# Fitting a nanobody around a tryptophan on a thioesterase domain

The most distinctive residue of this site is a tryptophan on a strand near the target's N terminus, beside a hydrophobic stretch of helix and the loop that follows it. The target is a thioesterase domain-containing protein from Croceicoccus, and the sequence may be just one domain of it.

Target sequence: MTWTIGAADHFVGSVLGRLFVRAESDGCARVRLEPLEHHRNVNGVYHGGAILSLIDSAIFPATMLLTGKTDLNVATIDLQTQFVAPGDLDRPLDALVTLTRETGRMTFTRGVVVQDDDVVASFTALQRKIAG

Starting nanobody (VHH): QVQLQESGGGVVGPGGSLRLACAFSGRISANSSIAWFRQTPGEERDFVAAILWKIGMMSYGDFVEGRFTITRDNAKNTVNLQMNFLKPEDTADYYCAASNDFDDGLNFDYWGQGTQVTVSS

Computed backbone of the complex, before any changes:
Amino acid sequence: MTWTIGAADHFVGSVLGRLFVRAESDGCARVRLEPLEHHRNVNGVYHGGAILSLIDSAIFPATMLLTGKTDLNVATIDLQTQFVAPGDLDRPLDALVTLTRETGRMTFTRGVVVQDDDVVASFTALQRKIAG
Amino acid sequence: QVQLQESGGGVVGPGGSLRLACAFSGRISANSSIAWFRQTPGEERDFVAAILWKIGMMSYGDFVEGRFTITRDNAKNTVNLQMNFLKPEDTADYYCAASNDFDDGLNFDYWGQGTQVTVSS
């Protein structure tokens, strides 16, 4: 199934818009950002902050789909991103998120942001599980 | 154990609107999915919409095409389906369903008795 978020989160809804989330057959989760005009930077491409915001916002719903656990409450401790190419604002961005490992206290995630087959960014991230 | 009761069905002209409500008795798990399905006689049930109770993520069947909106009201223990721009093909019995746990495969443990929606010219 494809799920949507962005209605209950002030940051996601106002800054990114709706995000579309689905599990993929290869065991990753796809989180799609549709372009909005305010995602554009001064050079006419996706702002790096929009790409970072997509990655950070994608991790929880991706982890939920990949684990089936809707009750995880996590905080991002580390996010490292390499911006490989500019993002074209005429197309959506897709964050392809893989859960590398879940432990009792942590989740380890990694992935890429793509437009179709073109890699825009790569990332790794670490979350700590917190009491809700 | 959860009991589900639908309301809000009725007869409306093409292009009209209806608001269905699903009221729950009993406790809904934080991991529960709540969904609407519809069925015409002799057909299999079609998925209409779902919402995750705790986190509020939503999913819609392809035929909805932006015309319907699922919402939750935690204080009233209800899930609502706002149906706009209704077409004759939307005529069906509409069922509310709930799961004990999240299931991306649309498996539901509890079902309501249904409410009829009729869209007539």
């Amino acid at each position: 199934m494809t799920w949507t978020i962005g209605a209950a989160d002030h940051f996601v809804g106002s800054v990114l818009g709706r995000l579309f989330v689905r599990a993929e057959s290869d065991g990753c989760a796809r989180v799609r950002l549709e372009p909005l005009e305010h995602h554009r930077n001064v050079n006419g491409v996706y702002h790096g902050g929009a790409i970072l915001s997509l990655i950070d916002s994608a991790i929880f719903p991706a982890t939920m789909l990949l684990t089936g656990k809707t009750d995880l409450n996590v905080a991002t401790i580390d996010l490292q991103t390499q911006f490989v190419a500019p993002g074209d604002l005429d197309r959506p961005l897709d964050a392809l998120v893989t859960l590398t490992r879940e432990t009792g206290r942590m989740t380890f995630t990694r992935g890429v942001v793509v437009q179709d087959d073109d890699v825009v960014a790569s990332f790794t991230a670490l979350q700590r599980k917190i009491a809700g | 154990q959860v009991q589900l009761q639908e309301s809000g069905g009725g007869v409306v002209g093409p292009g009209g609107s209806l608001r269905l409500a699903c009221a729950f008795s009993g406790r809904i798990s934080a991991n529960s999915s709540i969904a609407w399905f519809r069925q015409t006689p002799g057909e299999e049930r079609d998925f209409v919409a779902a919402i995750l109770w705790k986190i509020g993520m939503m999913s819609y069947g392809d035929f909805v095409e932006g015309r319907f909106t699922i919402t939750r009201d935690n204080a009233k223990n209800t899930v609502n389906l706002q149906m706009n721009f209704l077409k004759p093909e939307d005529t069906a019995d509409y069922y509310c369903a709930a799961s004990n746990d999240f299931d991306d495969g649309l498996n539901f443990d509890y079902w309501g008795q249904g409410t009829q929606v009729t869209v007539s010219s």

Every structure and binding effect here was predicted by computer, not measured. Numbering runs sequentially along each chain and follows no antibody scheme.

At the start, binder A50, L52, M57, S59 and F102 surrounded the tryptophan, target W3, and binder D104 hydrogen-bonded to it. Each design was made from the parent, meaning the best design so far, and compared with it. Below, target residues are labelled as such, and all others are the binder's.

## 1. A50P, M58V, D104E

A50 lay against target W3, D104 hydrogen-bonded to that residue, and the M58 backbone paired with that of target T4. Computed binding went down sharply, and the starting design stayed the parent.

No reliable pose emerged, so contacts cannot explain the loss. Proline lacks a backbone NH and may have distorted the strand leading into CDR2, but it was not tested alone.

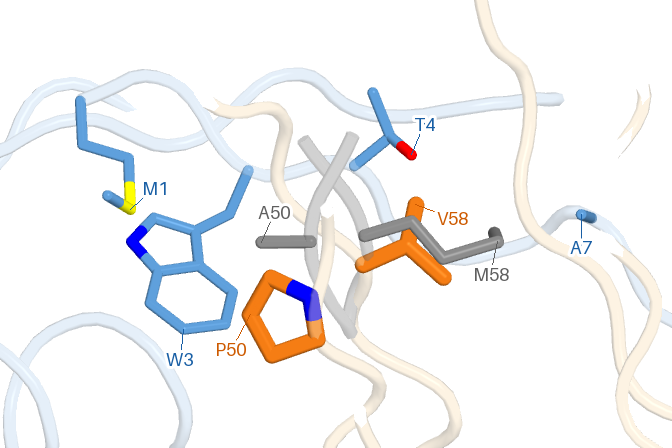
M58V and A50P near target W3 and T4, with old side chains in gray, new ones in orange and target residues in blue. Only one of the repeated predictions is pictured each time, with dashes for its possible hydrogen bonds; some don't hold up in repeat predictions, and the text doesn't count them.

## 2. L52I, S59A, D104N

L52 touched target W3 and M64, S59 hydrogen-bonded to the target T2 backbone, and D104 bonded to target W3. The design underperformed in silico and was dropped.

Both hydrogen bonds disappeared, and I52 no longer reached target M64. A59 still packed on the target but had no hydroxyl to offer, so the lost polar contacts plausibly contributed.

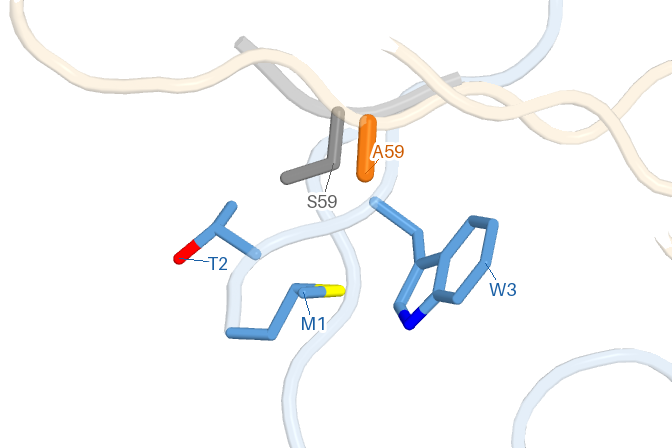
S59A beside target M1, T2 and W3.

## 3. S32Y, N100L, D101R

S32 in CDR1 and N100 and D101 in CDR3 had no lasting contact with the target. The combination was computed to be favorable and became the parent.

The L100 backbone now hydrogen-bonded to target T70, and R101 to the target T67 backbone, while Y32 only grazed target T70. N31 also gained packing on target D71. Since leucine bonded through its main chain, the gain may reflect better seating of CDR3 along the target loop.

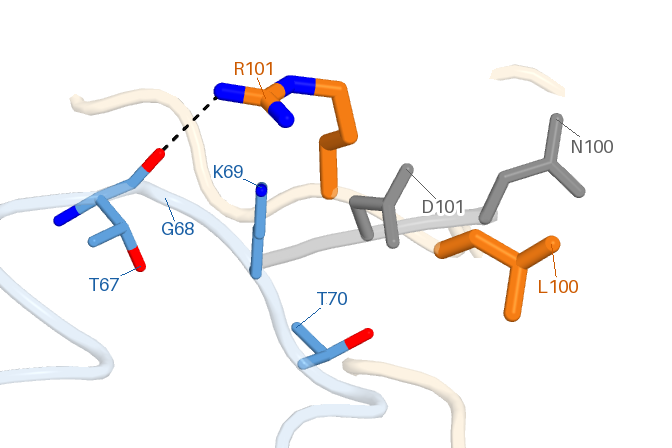
N100L and D101R along target T67 to T70, with the old binder laid onto the new pose.

## 4. S33K, K54R, R101N

S33 brushed target T70, K54 rested on target F60, and R101 bonded to the target T67 backbone. Computed binding went down, leaving the parent unchanged.

R54 kept lysine's contact and K33 made only glancing ones. The bond from position 101 vanished, as did the backbone pairing of L100 with target T70, which suggests that CDR3 had loosened.

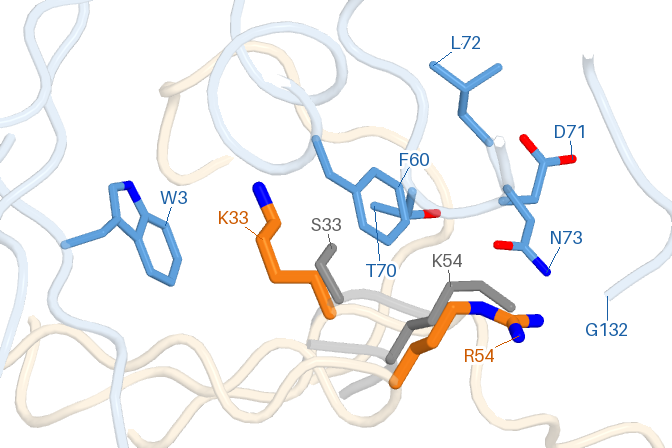
K54R and S33K with target W3, F60 and T70.

## 5. Y32R, K54N, R101Y

Y32 grazed target T70, K54 lay on target F60, and R101 reached the target T67 backbone. These replacements were computed to be strongly unfavorable and were discarded.

R32 found no steady partner, N54 bonded to the target T70 backbone, and Y101 settled on target G68. F102 lost its backbone hydrogen bond to that glycine. This loss, or the missing packing at position 54, may have outweighed the new contacts.

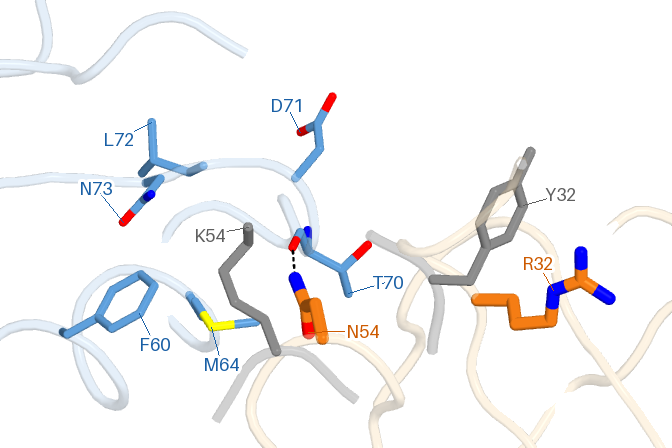
K54N and Y32R near target F60, M64 and T70.

## 6. I51E, S59F

I51 hardly reached target W3, whereas S59 sat against target M1 and W3 and bonded to the target T2 backbone. The design underperformed badly in silico and was set aside.

The complex could not be modelled with confidence. Phenylalanine may have been too large for serine's place, or glutamate may have disturbed a position that usually faces the nanobody core.

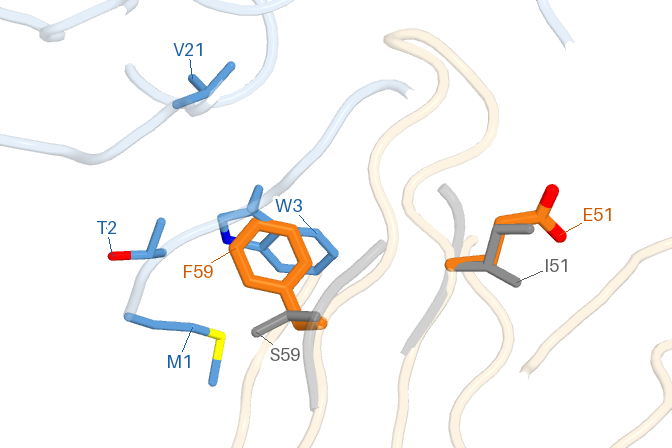
S59F and I51E near target M1, T2 and W3, with the variant laid onto the parent's pose.

## 7. Y32F, S33T, L52Y

Y32 and S33 both skimmed target T70, and L52 bridged target W3 and M64. Computed binding fell, so the parent stayed.

Y52 held only target M64, and I55 came away from target P61 and M64, although M57 and D104 gained contacts. T33 just brushed target W3, and F32 had no steady contact. The larger ring at position 52 may have pushed its CDR2 neighbor off the helix.

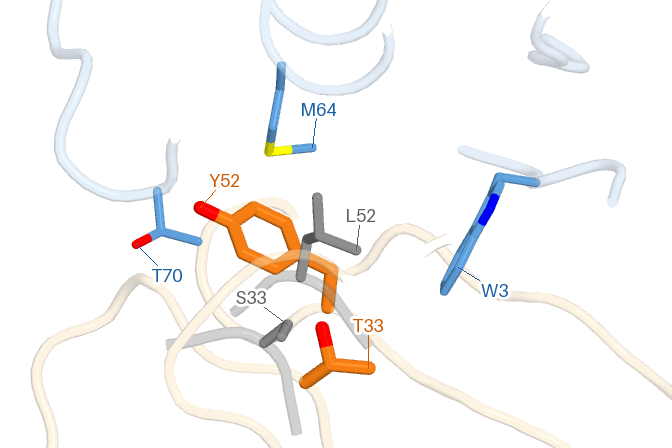
L52Y and S33T with target W3, M64 and T70.

## 8. I55V, G56Q, R101Y

I55 covered target F60, P61 and M64, G56 grazed target T4 and I5, and R101 bonded to the target T67 backbone. Computed binding was essentially unchanged, and the parent was kept.

V55 covered the same helix residues, Q56 stayed peripheral, and Y101 lay on target G68. Arginine's hydrogen bond therefore looked dispensable, and R101Y alone probably did not explain design 5.

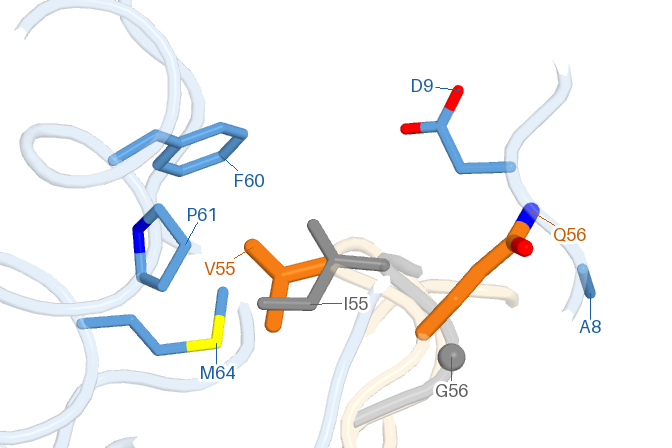
I55V and G56Q near target A8, F60, P61 and M64.

## 9. S33V, F102I

S33 lightly touched target T70, while F102 packed against target W3 and L65 and paired its backbone with target G68. This design outperformed the parent in silico and took its place.

I102 kept those contacts, and both new side chains packed on target T70, although CDR2 gave up some packing. Branched aliphatic groups may fit well around threonine's methyl group, but the credit cannot be divided between the two replacements.

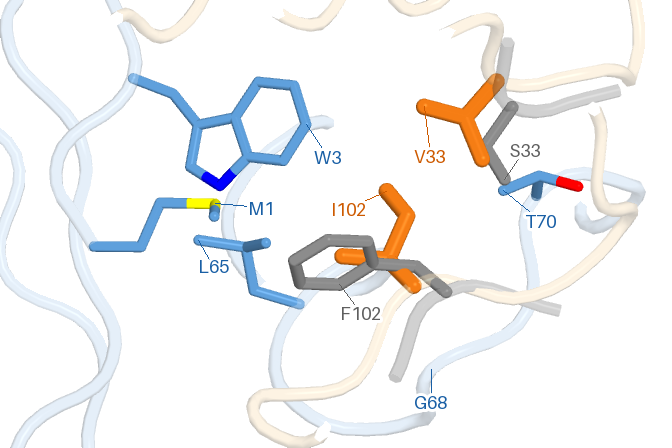
F102I and S33V with target W3, L65, G68 and T70.

## 10. M57Q, R101H

M57 lay across target W3 and I5, and R101 by now only skimmed target G68 and T70. Computed binding dropped steeply, and neither replacement was kept.

Q57 touched the same residues and H101 bonded to the target G68 backbone, but L100 lost its backbone pairing with target T70. That loss and the cost of burying a polar amide against hydrophobic side chains are both plausible causes.

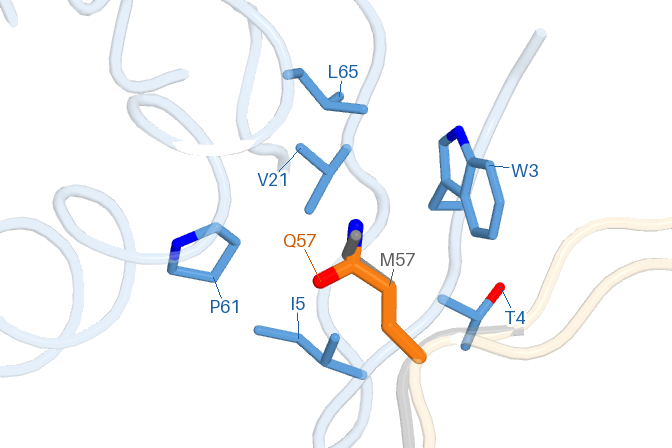
M57Q among target W3, I5, V21 and P61.

## 11. N31I, I102V

N31 bonded through its backbone to target T70 and leaned on target D71. I102 contacted target W3, L65, G68 and T70. The pair was computed to be highly unfavorable and was rejected.

V102 retained only packing on target G68, I31 merely grazed target T70, and CDR2 contacts rearranged. Valine may be too short to span this surface, though losing the N31 contacts could matter as much.

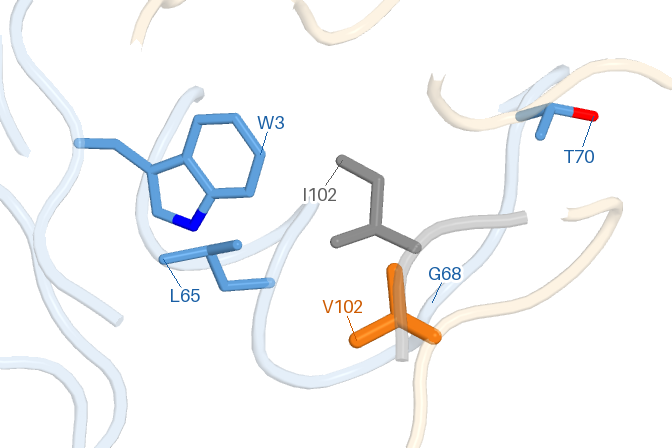
I102V facing target W3, L65, G68 and T70.

## 12. L52Q, K54S, R101I

L52 rested on target M64 and T70, K54 on target F60 and M64, and R101 brushed the target loop. The design underperformed in silico and went no further.

Q52 kept only target M64, S54 had no stable contact, and I101 remained marginal. Trading nonpolar packing for polar groups beside a hydrophobic helix was the likely cost.

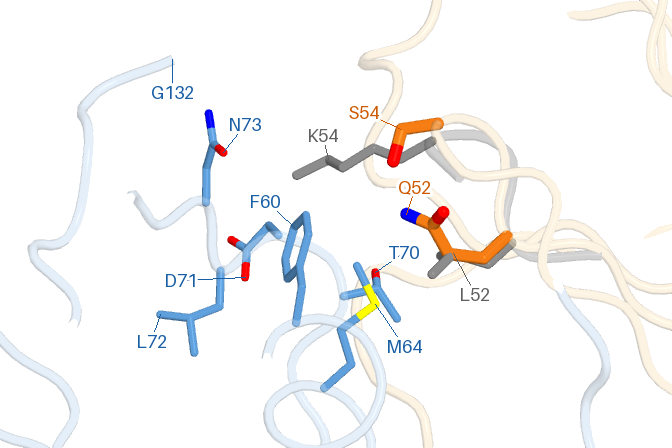
L52Q and K54S near target F60, M64 and T70.

## 13. N31Q, I55W, M57H

N31 engaged target T70 and D71, I55 covered target I5, F60 and P61, and M57 touched target W3 and I5. Computed binding went down, and the parent stood.

Q31 preserved asparagine's contacts. W55 reached toward target T70 and N73 but left target I5 and P61, while H57 lost target W3. L100 again lost its backbone pairing with target T70. The new rings may have shifted the binder off its earlier footing.

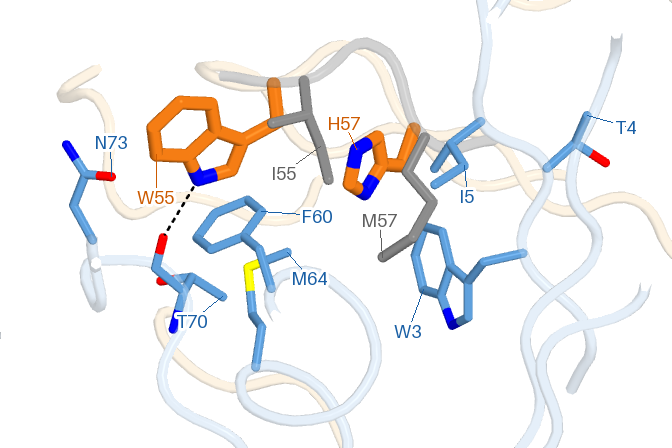
I55W and M57H with target W3, I5, F60, M64 and N73.

## 14. L52Y, K54S, M58S

L52 contacted target M64 and T70, K54 contacted target F60 and M64, and M58 paired backbones with target T4. The set was computed to be unfavorable and was not retained.

Y52 added target W3, S54 made only light contact, and S58 kept the pairing, but I102 lost target L65 and T70. As in design 7, tyrosine at position 52 coincided with another residue losing its packing, which suggests crowding.

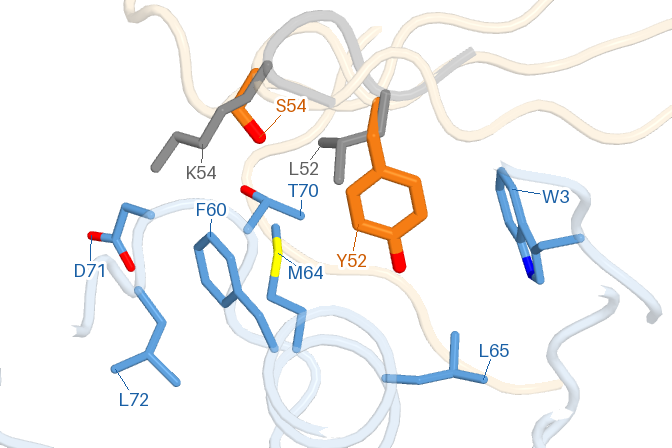
L52Y and K54S near target W3, M64, L65 and T70.

## 15. N31T, V33L, I102Q

All three original residues engaged target T70, with N31 also on target D71 and I102 on target W3, L65 and G68. The design underperformed by a wide margin in silico and was dropped.

Q102 packed only on target G68, without the backbone bond, while T31 and L33 scarcely touched the target. The pattern resembled design 11, but positions 31 and 102 changed together both times, so either could be responsible.

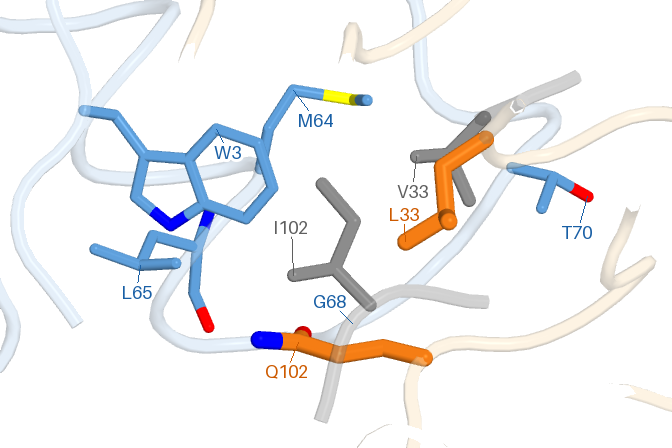
I102Q and V33L with target W3, L65, G68 and T70.

## 16. G56H, S59W, R101I

G56 and R101 made only fleeting contacts, while S59 fitted against target M1 and W3 and bonded to the target T2 backbone. Computed binding went far down, so the parent remained.

H56 reached target A8 and I101 stayed marginal. W59 kept the packing but lacked the hydrogen bond, and framework F47 lost target M1. Designs with alanine, phenylalanine or tryptophan at position 59 all fared worse, suggesting a role for serine's small hydroxyl side chain.

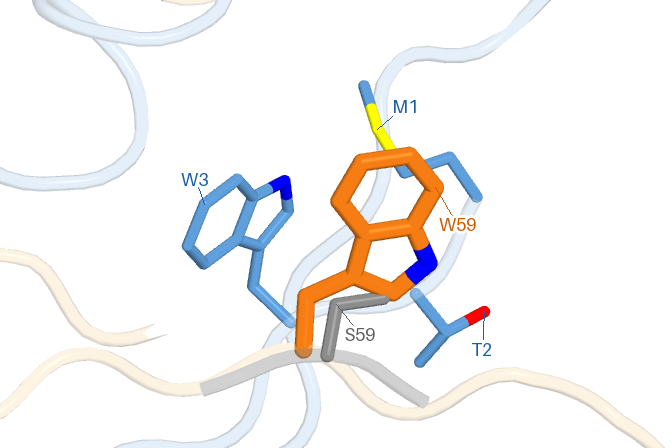
S59W beside target M1, T2 and W3.

## 17. L52V, K54S, M58I

L52 sat on target M64 and T70, K54 on target F60 and M64, and the M58 backbone bonded to target T4. Computed binding went up, making this the new parent.

V52 bridged target W3 and M64, I55 regained target M64, and I58 kept the backbone bond. S54 hardly touched the target and had also appeared in two unfavorable designs, so the other replacements are likelier explanations. Valine may fit more compactly, and both β-branched residues could stabilize the CDR2 strands.

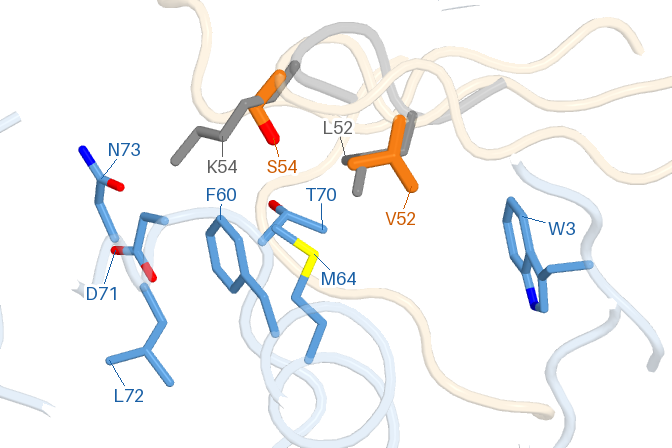
L52V and K54S with target W3, F60 and M64.

## 18. V33Y, L100Y

V33 packed against target T70, which L100 held through backbone hydrogen bonds. The replacements were computed to be unfavorable and were not adopted.

Y100 preserved those bonds, but Y33 moved from target T70 to target W3, and L106 lost target M1. Tyrosine was perhaps too bulky for position 33, although an effect of Y100 cannot be excluded.

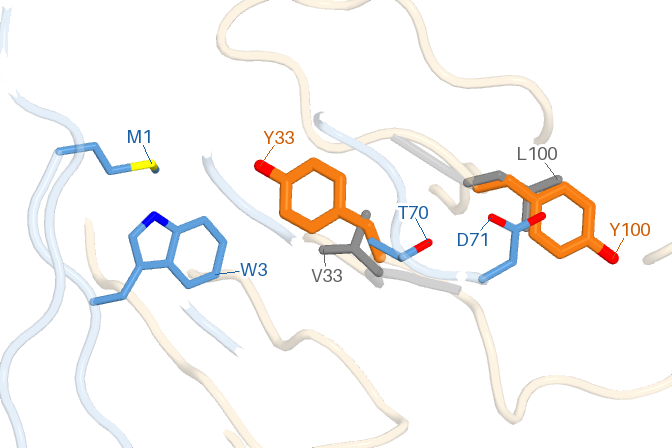
L100Y and V33Y near target M1, W3, T70 and D71.

## What this target wants from a binder

Design 17 was the best overall. It far outperformed the start in silico, with a confidently predicted interface, and carried S32Y, N100L and D101R from design 3, S33V and F102I from design 9, and its own L52V, K54S and M58I.

Final sequence: QVQLQESGGGVVGPGGSLRLACAFSGRISANYVIAWFRQTPGEERDFVAAIVWSIGMISYGDFVEGRFTITRDNAKNTVNLQMNFLKPEDTADYYCAASLRIDDGLNFDYWGQGTQVTVSS

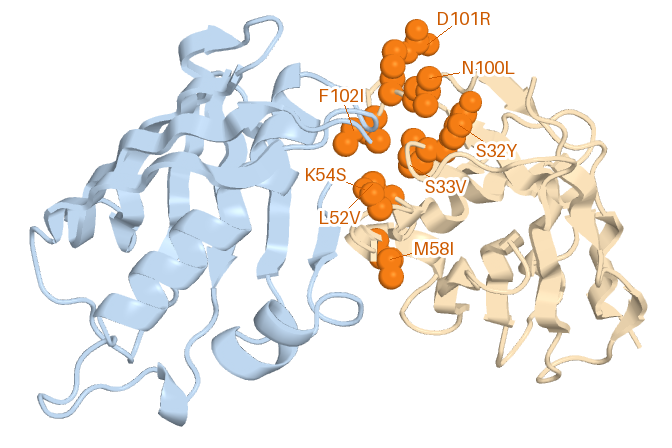
The final complex, with the target in pale blue, the binder in pale orange and side chains that differ from the start as orange spheres.

Replacements always came in groups, so preferences at single positions are inferences. The predictions favored a compact, largely aliphatic surface around target W3, built from A50, V52, M57 and I102. Isoleucine at position 55 covered the hydrophobic helix, where valine also seemed tolerated. V33 packed on target T70, and F47 and L106 on target M1.

They also favored hydrogen bonds on both sides of that patch. On the strand side, position 58 paired with target T4 and S59 bonded to the target T2 backbone. On the loop side, the backbones of N31 and L100 held target T70, and that of I102 held target G68. Positions 54 and 101 appeared to need no close contact.

The predictions disfavored designs with aromatic bulk at 33, 52, 55 or 59, polar replacements at 52, 57 or 102, or a side chain shorter than isoleucine at 102. Proline at 50 and a charge at 51 are also suspect. Larger side chains often found new contacts, but computed binding generally went down when the backbone bonds to the target loop were lost.